The site on limonene-1,2-epoxide hydrolase posed a problem of mixed chemistry. Its strands displayed valine, proline and tyrosine beside arginine and aspartate, bordered by glycine-containing loops and a helical run of lysines. A binder had to cover nonpolar surface while accommodating charges and backbone groups otherwise solvated by water. All structures and binding outcomes here were predictions, with no affinity measurements behind them.

Target sequence: MALEQERFILDMLAAWGDGRDGSRPDIERIMATFADDAIWQLWVPGGPVIRGRDALRREIERQMSYVTHNRCTTRHIVSSERVVMTERDDYCVNNGVPMPHSMVAVYELDERGLICAWREYLDTADLAKKKGVPLEQVGGPNAGSTSTH

Starting minibinder, 89 residues: SVEKEAKKVVRESSLTVNQLKDTIAEGDTPDVREDIEMILDVLRELLAKLQSLYKNHPGLDPKLRAQLKKMIKIAKQAIKDAEEVLANR

Predicted starting complex, target first:
């Protein structure tokens, strides 16, 4: 059902945190929503493509190393056969700097209802500005922090 | 070093103040109000760090101490302004 798919995605997004100090993403709950060969593109176009459960877990852990207070807020959610789309206003604290940011995300589900593809459409120039970094460093921590990218 | 930390906190405070002002300018909705409150919590913590650095390290580079003092003033005013916005909306 379309509503079951939408609730599934909303529940997964809630597992990323409630925006409070000390709250951490529930990694096991998030990971349980992915198909074995799931693909996550961190931004479109040109963002890193994370493939497979091991890489997905490592990427979530990488983000958690400098992000706290994570909260996903969904404005609108729509779905069709095995595709869900969310318009979101997310919030986090990225290396000590609050970073509310908006995006539209697309999730594709397999026959079992698991996420097999997830991609986010967002303004990387706006993110870089908020992080205080050059555009080419948008995938990492804010300015004044070590970046591995 | 204390100097490295002071520069880091000054930069974080400046970026946070800018984000607070931009978020206030987005409008008067429940979602914006929630974001303002969360940013305020971070800015209050940063203000405490600025004040501690300024008070506890009188031997820091004079230019850096001036930056701390200036940033303390800016952060206090930004907090006051945001609190007034929340009370009036």
């Amino acid at each position: 059902m379309a509503l079951e798919q939408e609730r599934f995605i909303l529940d997964m997004l809630a597992a990323w945190g409630d925006g409070r100090d000390g709250s951490r993403p529930d990694i096991e709950r998030i990971m349980a929503t992915f198909a074995d060969d799931a693909i996550w593109q961190l931004w479109v176009p040109g963002g890193p493509v994370i493939r497979g459960r091991d890489a997905l877990r490592r990427e979530i852990e990488r983000q958690m190393s400098y992000v706290t207070h994570n909260r996903c807020t969904t404005r609108h959610i729509v779905s069709s056969e095995r595709v869900v789309m969310t318009e979101r206003d997310d919030y986090c604290v990225n290396n000590g700097v609050p970073m509310p940011h908006s995006m539209v995300a697309v999730y594709e589900l397999d026959e079992r209802g698991l996420i097999c593809a997830w991609r986010e459409y967002l303004d990387t120039a706006d993110l870089a500005k908020k992080k205080g970094v050059p555009l080419e460093q948008v995938g990492g921590p804010n300015a004044g922090s070590t970046s591995t990218h | 070093s204390v100097e490295k930390e002071a520069k880091k906190v000054v930069r974080e405070s400046s970026l946070t103040v800018n984000q607070l002002k931009d978020t206030i300018a987005e409008g008067d909705t429940p979602d914006v109000r929630e974001d303002i409150e969360m940013i305020l919590d971070v800015l209050r913590e940063l203000l405490a760090k600025l004040q501690s650095l300024y008070k506890n390290h009188p031997g820091l580079d004079p230019k850096l101490r001036a930056q701390l003092k200036k940033m303390i003033k800016i952060a206090k005013q930004a907090i006051k302004d945001a609190e007034e916005v929340l009370a009036n909306r």

The binder initially met the target with its first two helices. Each variant was made from the incumbent, the best design so far, and compared with it. All mutations were in the binder.

Mutating glutamate 12 to glutamine, in the first helix, raised predicted affinity sharply. Glutamate had rested against the target's Val97; glutamine kept that contact and added a hydrogen bond to the backbone of target Asn95. An amide can donate a hydrogen bond where a carboxylate cannot, which probably suited this loop. The variant became the incumbent.

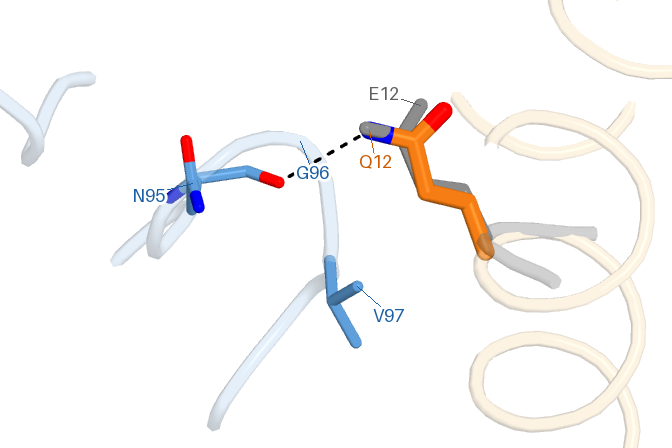
Glutamate 12 to glutamine, with the old side chain in gray, the new one in orange, and target Asn95, Gly96 and Val97 in blue. Only one of the repeated predictions is pictured each time, with dashes for its possible hydrogen bonds; some don't hold up in repeat predictions, and the text doesn't count them.

Changing aspartate 35 to serine, in the second helix, had a strongly negative predicted effect. Aspartate had formed a salt bridge with target Arg71, whereas serine found no lasting partner. A short, neutral hydroxyl was apparently a poor substitute for the charge.

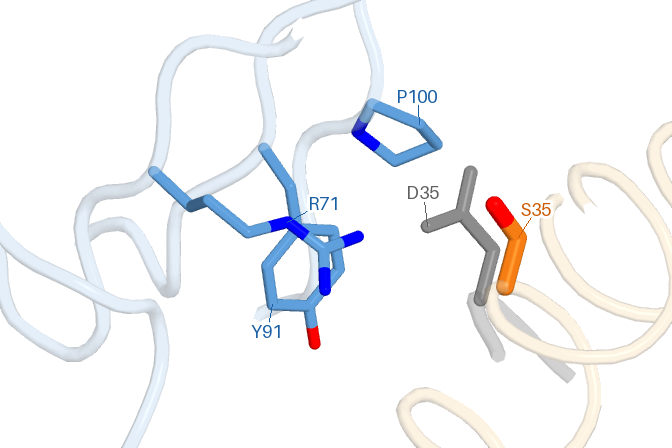
Aspartate 35 to serine, with target Arg71, Tyr91 and Pro100.

A variant combining threonine 16 to proline with aspartate 31 to serine was far less likely to bind, by the model. The binder's Thr16 had lain against target Pro98, while its Asp31 had made no stable contact. The new complex could not be placed reliably. Proline lacks a backbone amide hydrogen and may have disrupted the first helix, but the mutations were not separated.

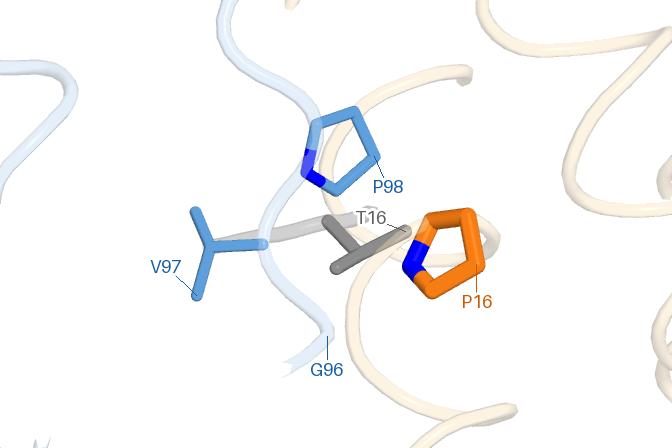
Threonine 16 to proline, beside target Gly96, Val97 and Pro98.

Predicted affinity fell on changing glutamate 34 to aspartate. In this incumbent, the second-helix glutamate only grazed target Arg71, and the shorter aspartate had no persistent contact. Reduced reach may have mattered, although so faint a contact explained little.

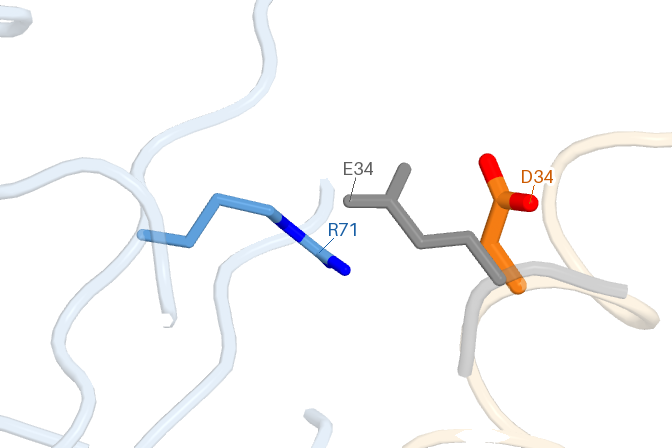
Glutamate 34 to aspartate, near target Arg71.

The variant carrying isoleucine 39 to tyrosine was expected to be a much weaker binder. Isoleucine had reached from the second helix to target Pro98, and with tyrosine the binding arrangement became uncertain. The larger phenolic ring may not have fitted the available space.

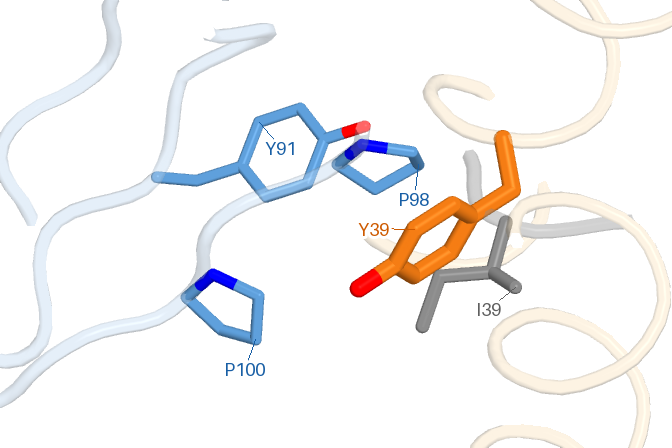
Isoleucine 39 to tyrosine, with target Tyr91, Pro98 and Pro100.

Together, aspartate 31 to arginine and valine 42 to isoleucine had a positive predicted effect. Where the aspartate had been unengaged, arginine lay against target Asp89 and formed a salt bridge with it, despite approaching the like charge of target Arg75. Farther along the second helix, isoleucine kept valine's contact with target Pro98 and also reached Val93. The binder's Met38 additionally met target Gly19. Charge pairing, fuller nonpolar packing or both could have helped, and both mutations were carried forward.

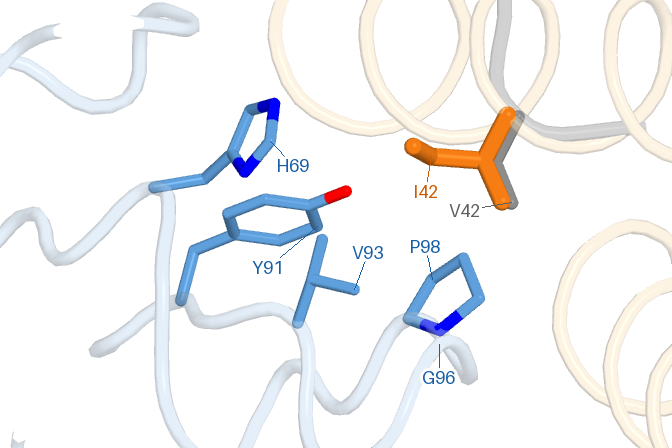
Valine 42 to isoleucine, among target His69, Tyr91, Val93, Gly96 and Pro98.

Pairing aspartate 35 to alanine with methionine 38 to tyrosine lowered predicted affinity. Alanine gave up the salt bridge to target Arg71 and merely brushed Tyr91 and Pro100. Methionine had touched target Gly19 and Tyr91; tyrosine covered Tyr91, Cys92, Val93 and Pro98 and hydrogen-bonded to the backbones of His69 and Cys92. Among other adjustments, binder Gln19 traded contact with target Pro100 for a hydrogen bond to the Pro98 backbone. The lost salt bridge plausibly outweighed the gains, consistent with the serine variant at position 35, though the tyrosine's own effect remained unknown.

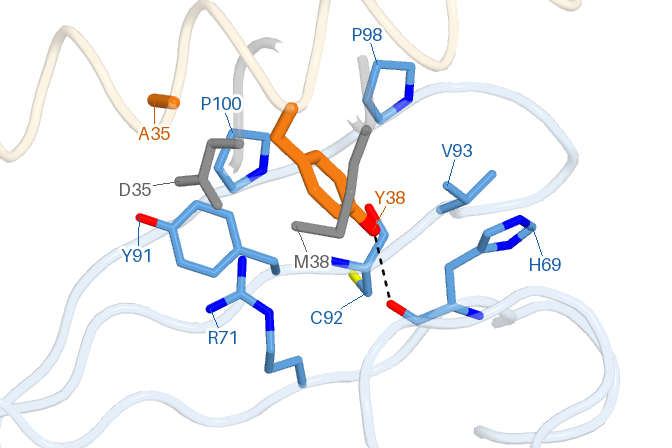
Methionine 38 to tyrosine and aspartate 35 to alanine, with target residues including His69, Arg71, Tyr91 and Cys92.

Glutamate 34 to aspartate, repeated on the newer incumbent, left predicted affinity about level. Here glutamate had formed a salt bridge with target Arg71, and aspartate again held no contact. The contacts did not explain why losing a salt bridge cost less than losing the earlier glancing touch. Glutamate was retained.

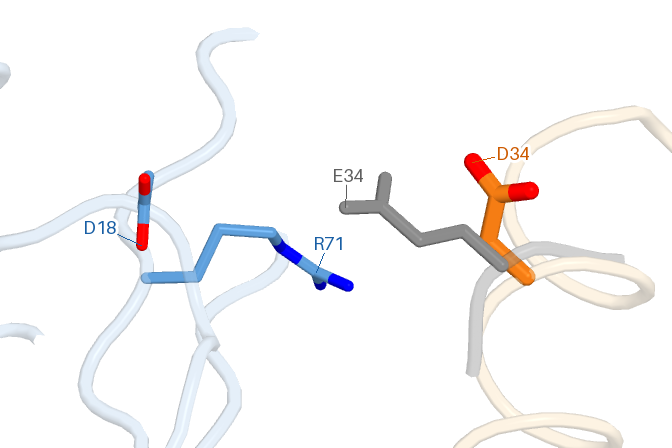
Glutamate 34 to aspartate, with target Asp18 and Arg71.

With glutamate 34 to leucine and isoleucine 42 to leucine, the design was less likely to bind, by the model. Binder Leu34 leaned on target Arg71 without the former salt bridge, while binder Leu42 still met target Val93 and Pro98. Elsewhere, the binder's Gln12 lost contact with target Val97, and its Gln19 and Ile39 gained contacts with target Pro98 and Tyr91, respectively. Either the missing charge or the altered branching could have been responsible.

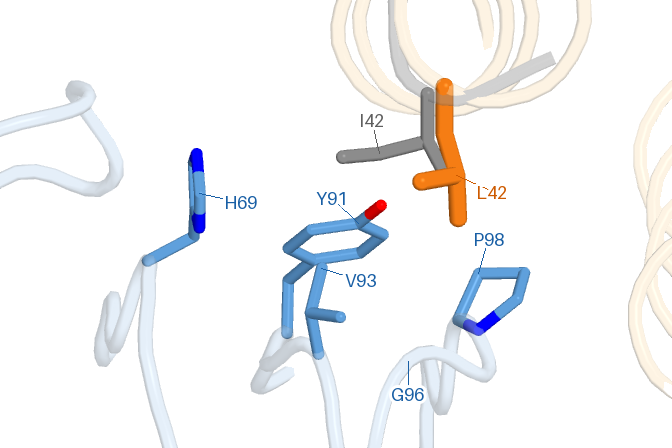
Isoleucine 42 to leucine, with target residues including Tyr91, Val93 and Pro98.

Predicted affinity fell steeply when glutamine 19 to methionine accompanied isoleucine 42 to phenylalanine. Methionine preserved the contacts with target Pro100 and Lys130, and phenylalanine extended beyond target Val93 and Pro98 to His69 and Gly96. However, the binder shifted. Its Arg11 lost hydrogen bonds to the target backbone at Lys131 and Gly132, and its Gln12 switched backbone partners from Asn95 to Gly96. A salt bridge also appeared between binder Glu26 and target Lys130. The bulky ring may have levered the binder out of position, although it was not tested alone.

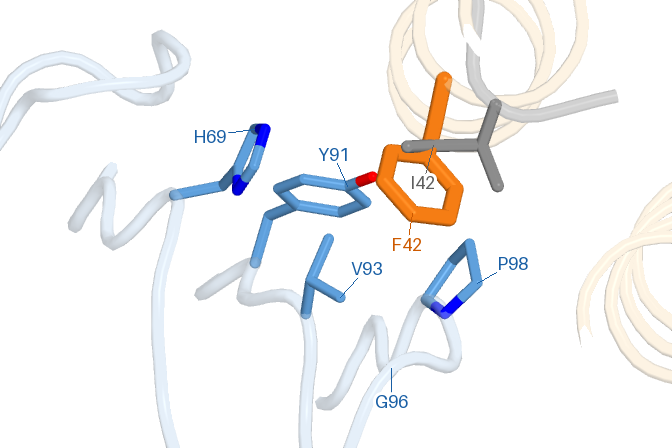
Isoleucine 42 to phenylalanine, with target residues including His69, Val93, Gly96 and Pro98.

Glutamine 19 to valine gave a variant expected to be a stronger binder. Like glutamine, valine sat against target Pro100 and Lys130, and one turn away on the first helix, binder Leu15 gained contact with target Lys131. A compact nonpolar group probably suited the proline ring and the lysine's hydrocarbon stem, without the cost of stripping water from an amide. This variant became the incumbent.

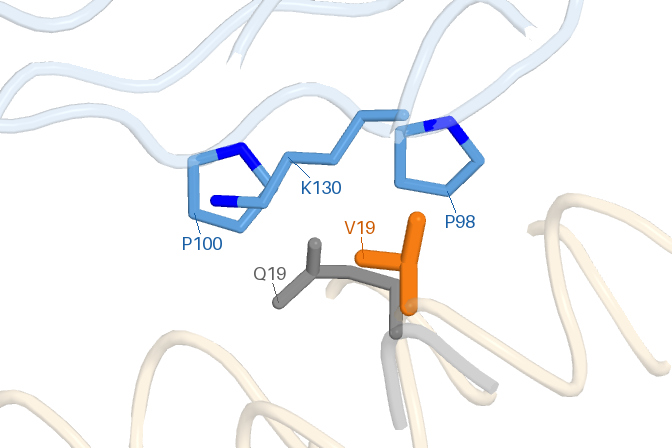
Glutamine 19 to valine, beside target Pro98, Pro100 and Lys130.

The predicted effect of leucine 46 to threonine was neutral. This second-helix leucine had only skimmed target Gly96, and threonine made no sustained contact, suggesting a peripheral position. The mutation was not kept.

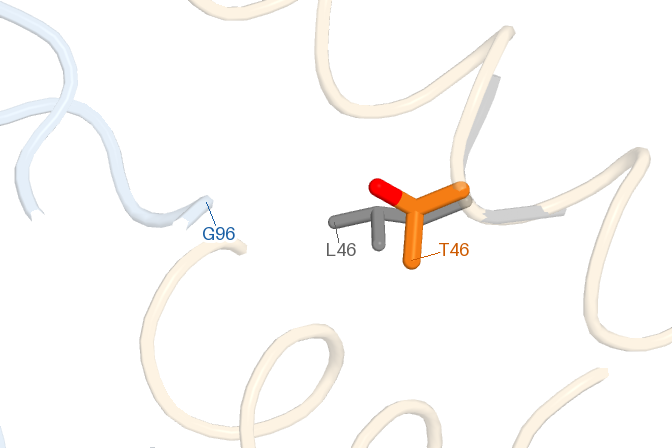
Leucine 46 to threonine, near target Gly96.

Combining aspartate 22 to methionine with arginine 31 to asparagine scarcely moved predicted affinity. On the first helix, methionine replaced a salt bridge to target Lys129 with packing against Lys129 and Lys130. Asparagine exchanged the salt bridge to target Asp89 for a hydrogen bond, touched Thr73 and removed the like charge near Arg75, which binder Pro30 now contacted. Gains and losses may have balanced, and the incumbent stood.

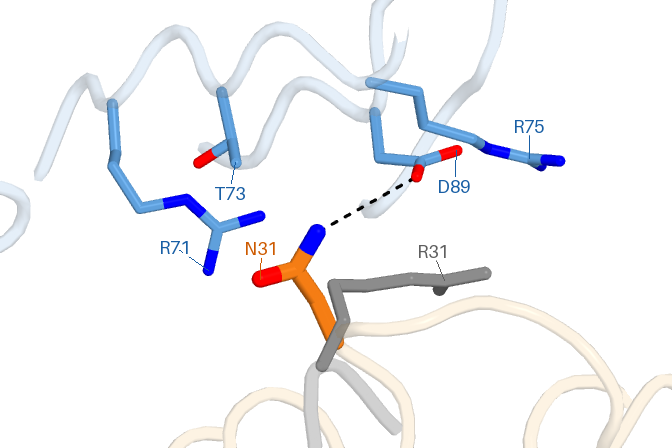
Arginine 31 to asparagine, with target Arg71, Thr73, Arg75 and Asp89.

After the mutation of lysine 70 to glutamate, the design was about as likely to bind, by the model. Neither side chain engaged the target from this third-helix position, which presumably made the charge reversal unimportant. Lysine stayed.

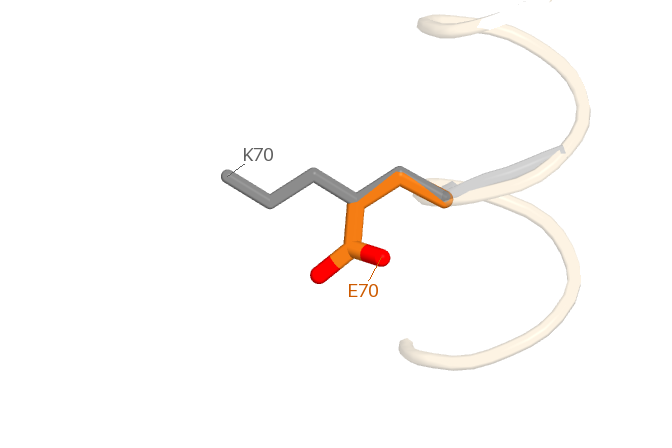
Lysine 70 to glutamate, with no target residue close enough to draw.

Leucine 15 to tryptophan together with isoleucine 39 to leucine had a large negative predicted effect. Binder Leu15 had contacted target Val97 and Lys131, and binder Ile39 had contacted target Pro98. The variant yielded no dependable bound structure, so its contacts could not show whether added bulk or changed branching was at fault.

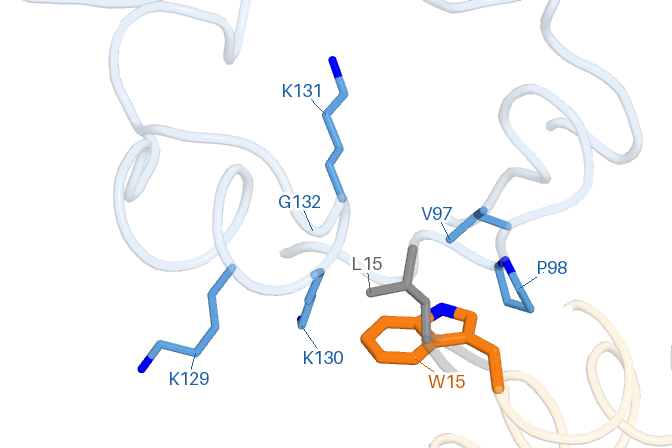
Leucine 15 to tryptophan, with target Val97, Pro98 and Lys129 through Gly132.

When leucine 15 to tryptophan was paired with isoleucine 42 to methionine, predicted affinity dropped sharply. Tryptophan retained contact with target Val97 and Lys131, spread onto Lys130 and Gly132, and hydrogen-bonded to the Lys130 backbone. Methionine kept isoleucine's contacts with target Val93 and Pro98. Binder Val19 lost its contact with target Lys130, and binder Arg31 no longer sat near target Arg75. These contacts did not readily explain so large a fall. Tryptophan was common to this variant and the previous one, making it a suspect, but neither isolated it.

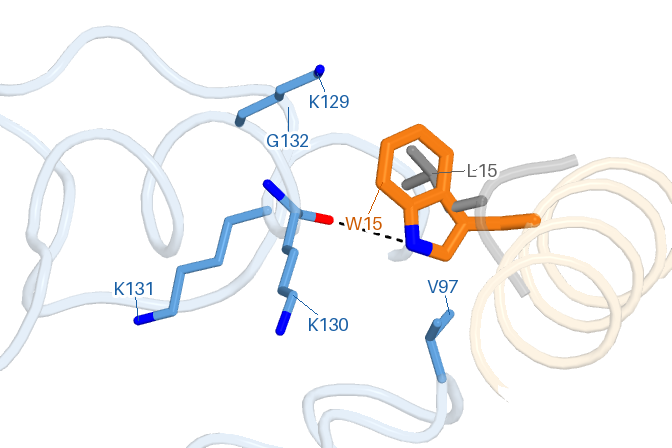
Leucine 15 to tryptophan, beside target Val97 and Lys129 through Gly132.

The best design overall carried glutamate 12 to glutamine, glutamine 19 to valine, aspartate 31 to arginine and valine 42 to isoleucine. It was expected to be a much stronger binder than the start, and its interface was modelled with confidence.

Final sequence: SVEKEAKKVVRQSSLTVNVLKDTIAEGDTPRVREDIEMILDILRELLAKLQSLYKNHPGLDPKLRAQLKKMIKIAKQAIKDAEEVLANR

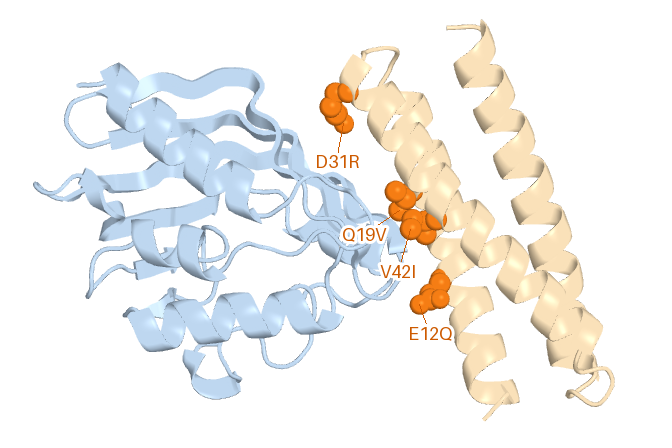
The final complex, with the target in pale blue, the binder in pale orange and side chains that differ from the start as orange spheres.

The predictions favored a center of modestly sized, mostly nonpolar side chains: binder Leu15, Thr16, Val19, Met38, Ile39 and Ile42 over target Tyr91, Val93, Val97, Pro98 and Pro100. Around it, the preferred design placed hydrogen-bond donors at binder positions 11 and 12, facing the target backbone at Gly132 and Asn95. Target Arg71 was best met by acids, with clearer support for binder Asp35 than for Glu34, while arginine or asparagine at position 31 could partner target Asp89. The predictions disfavored removing the charge at position 35 and placing tyrosine at 39. With less certainty, because those mutations came in pairs, they also disfavored proline at 16 and large aromatic rings at 15 or 42, even when the rings touched more of the target.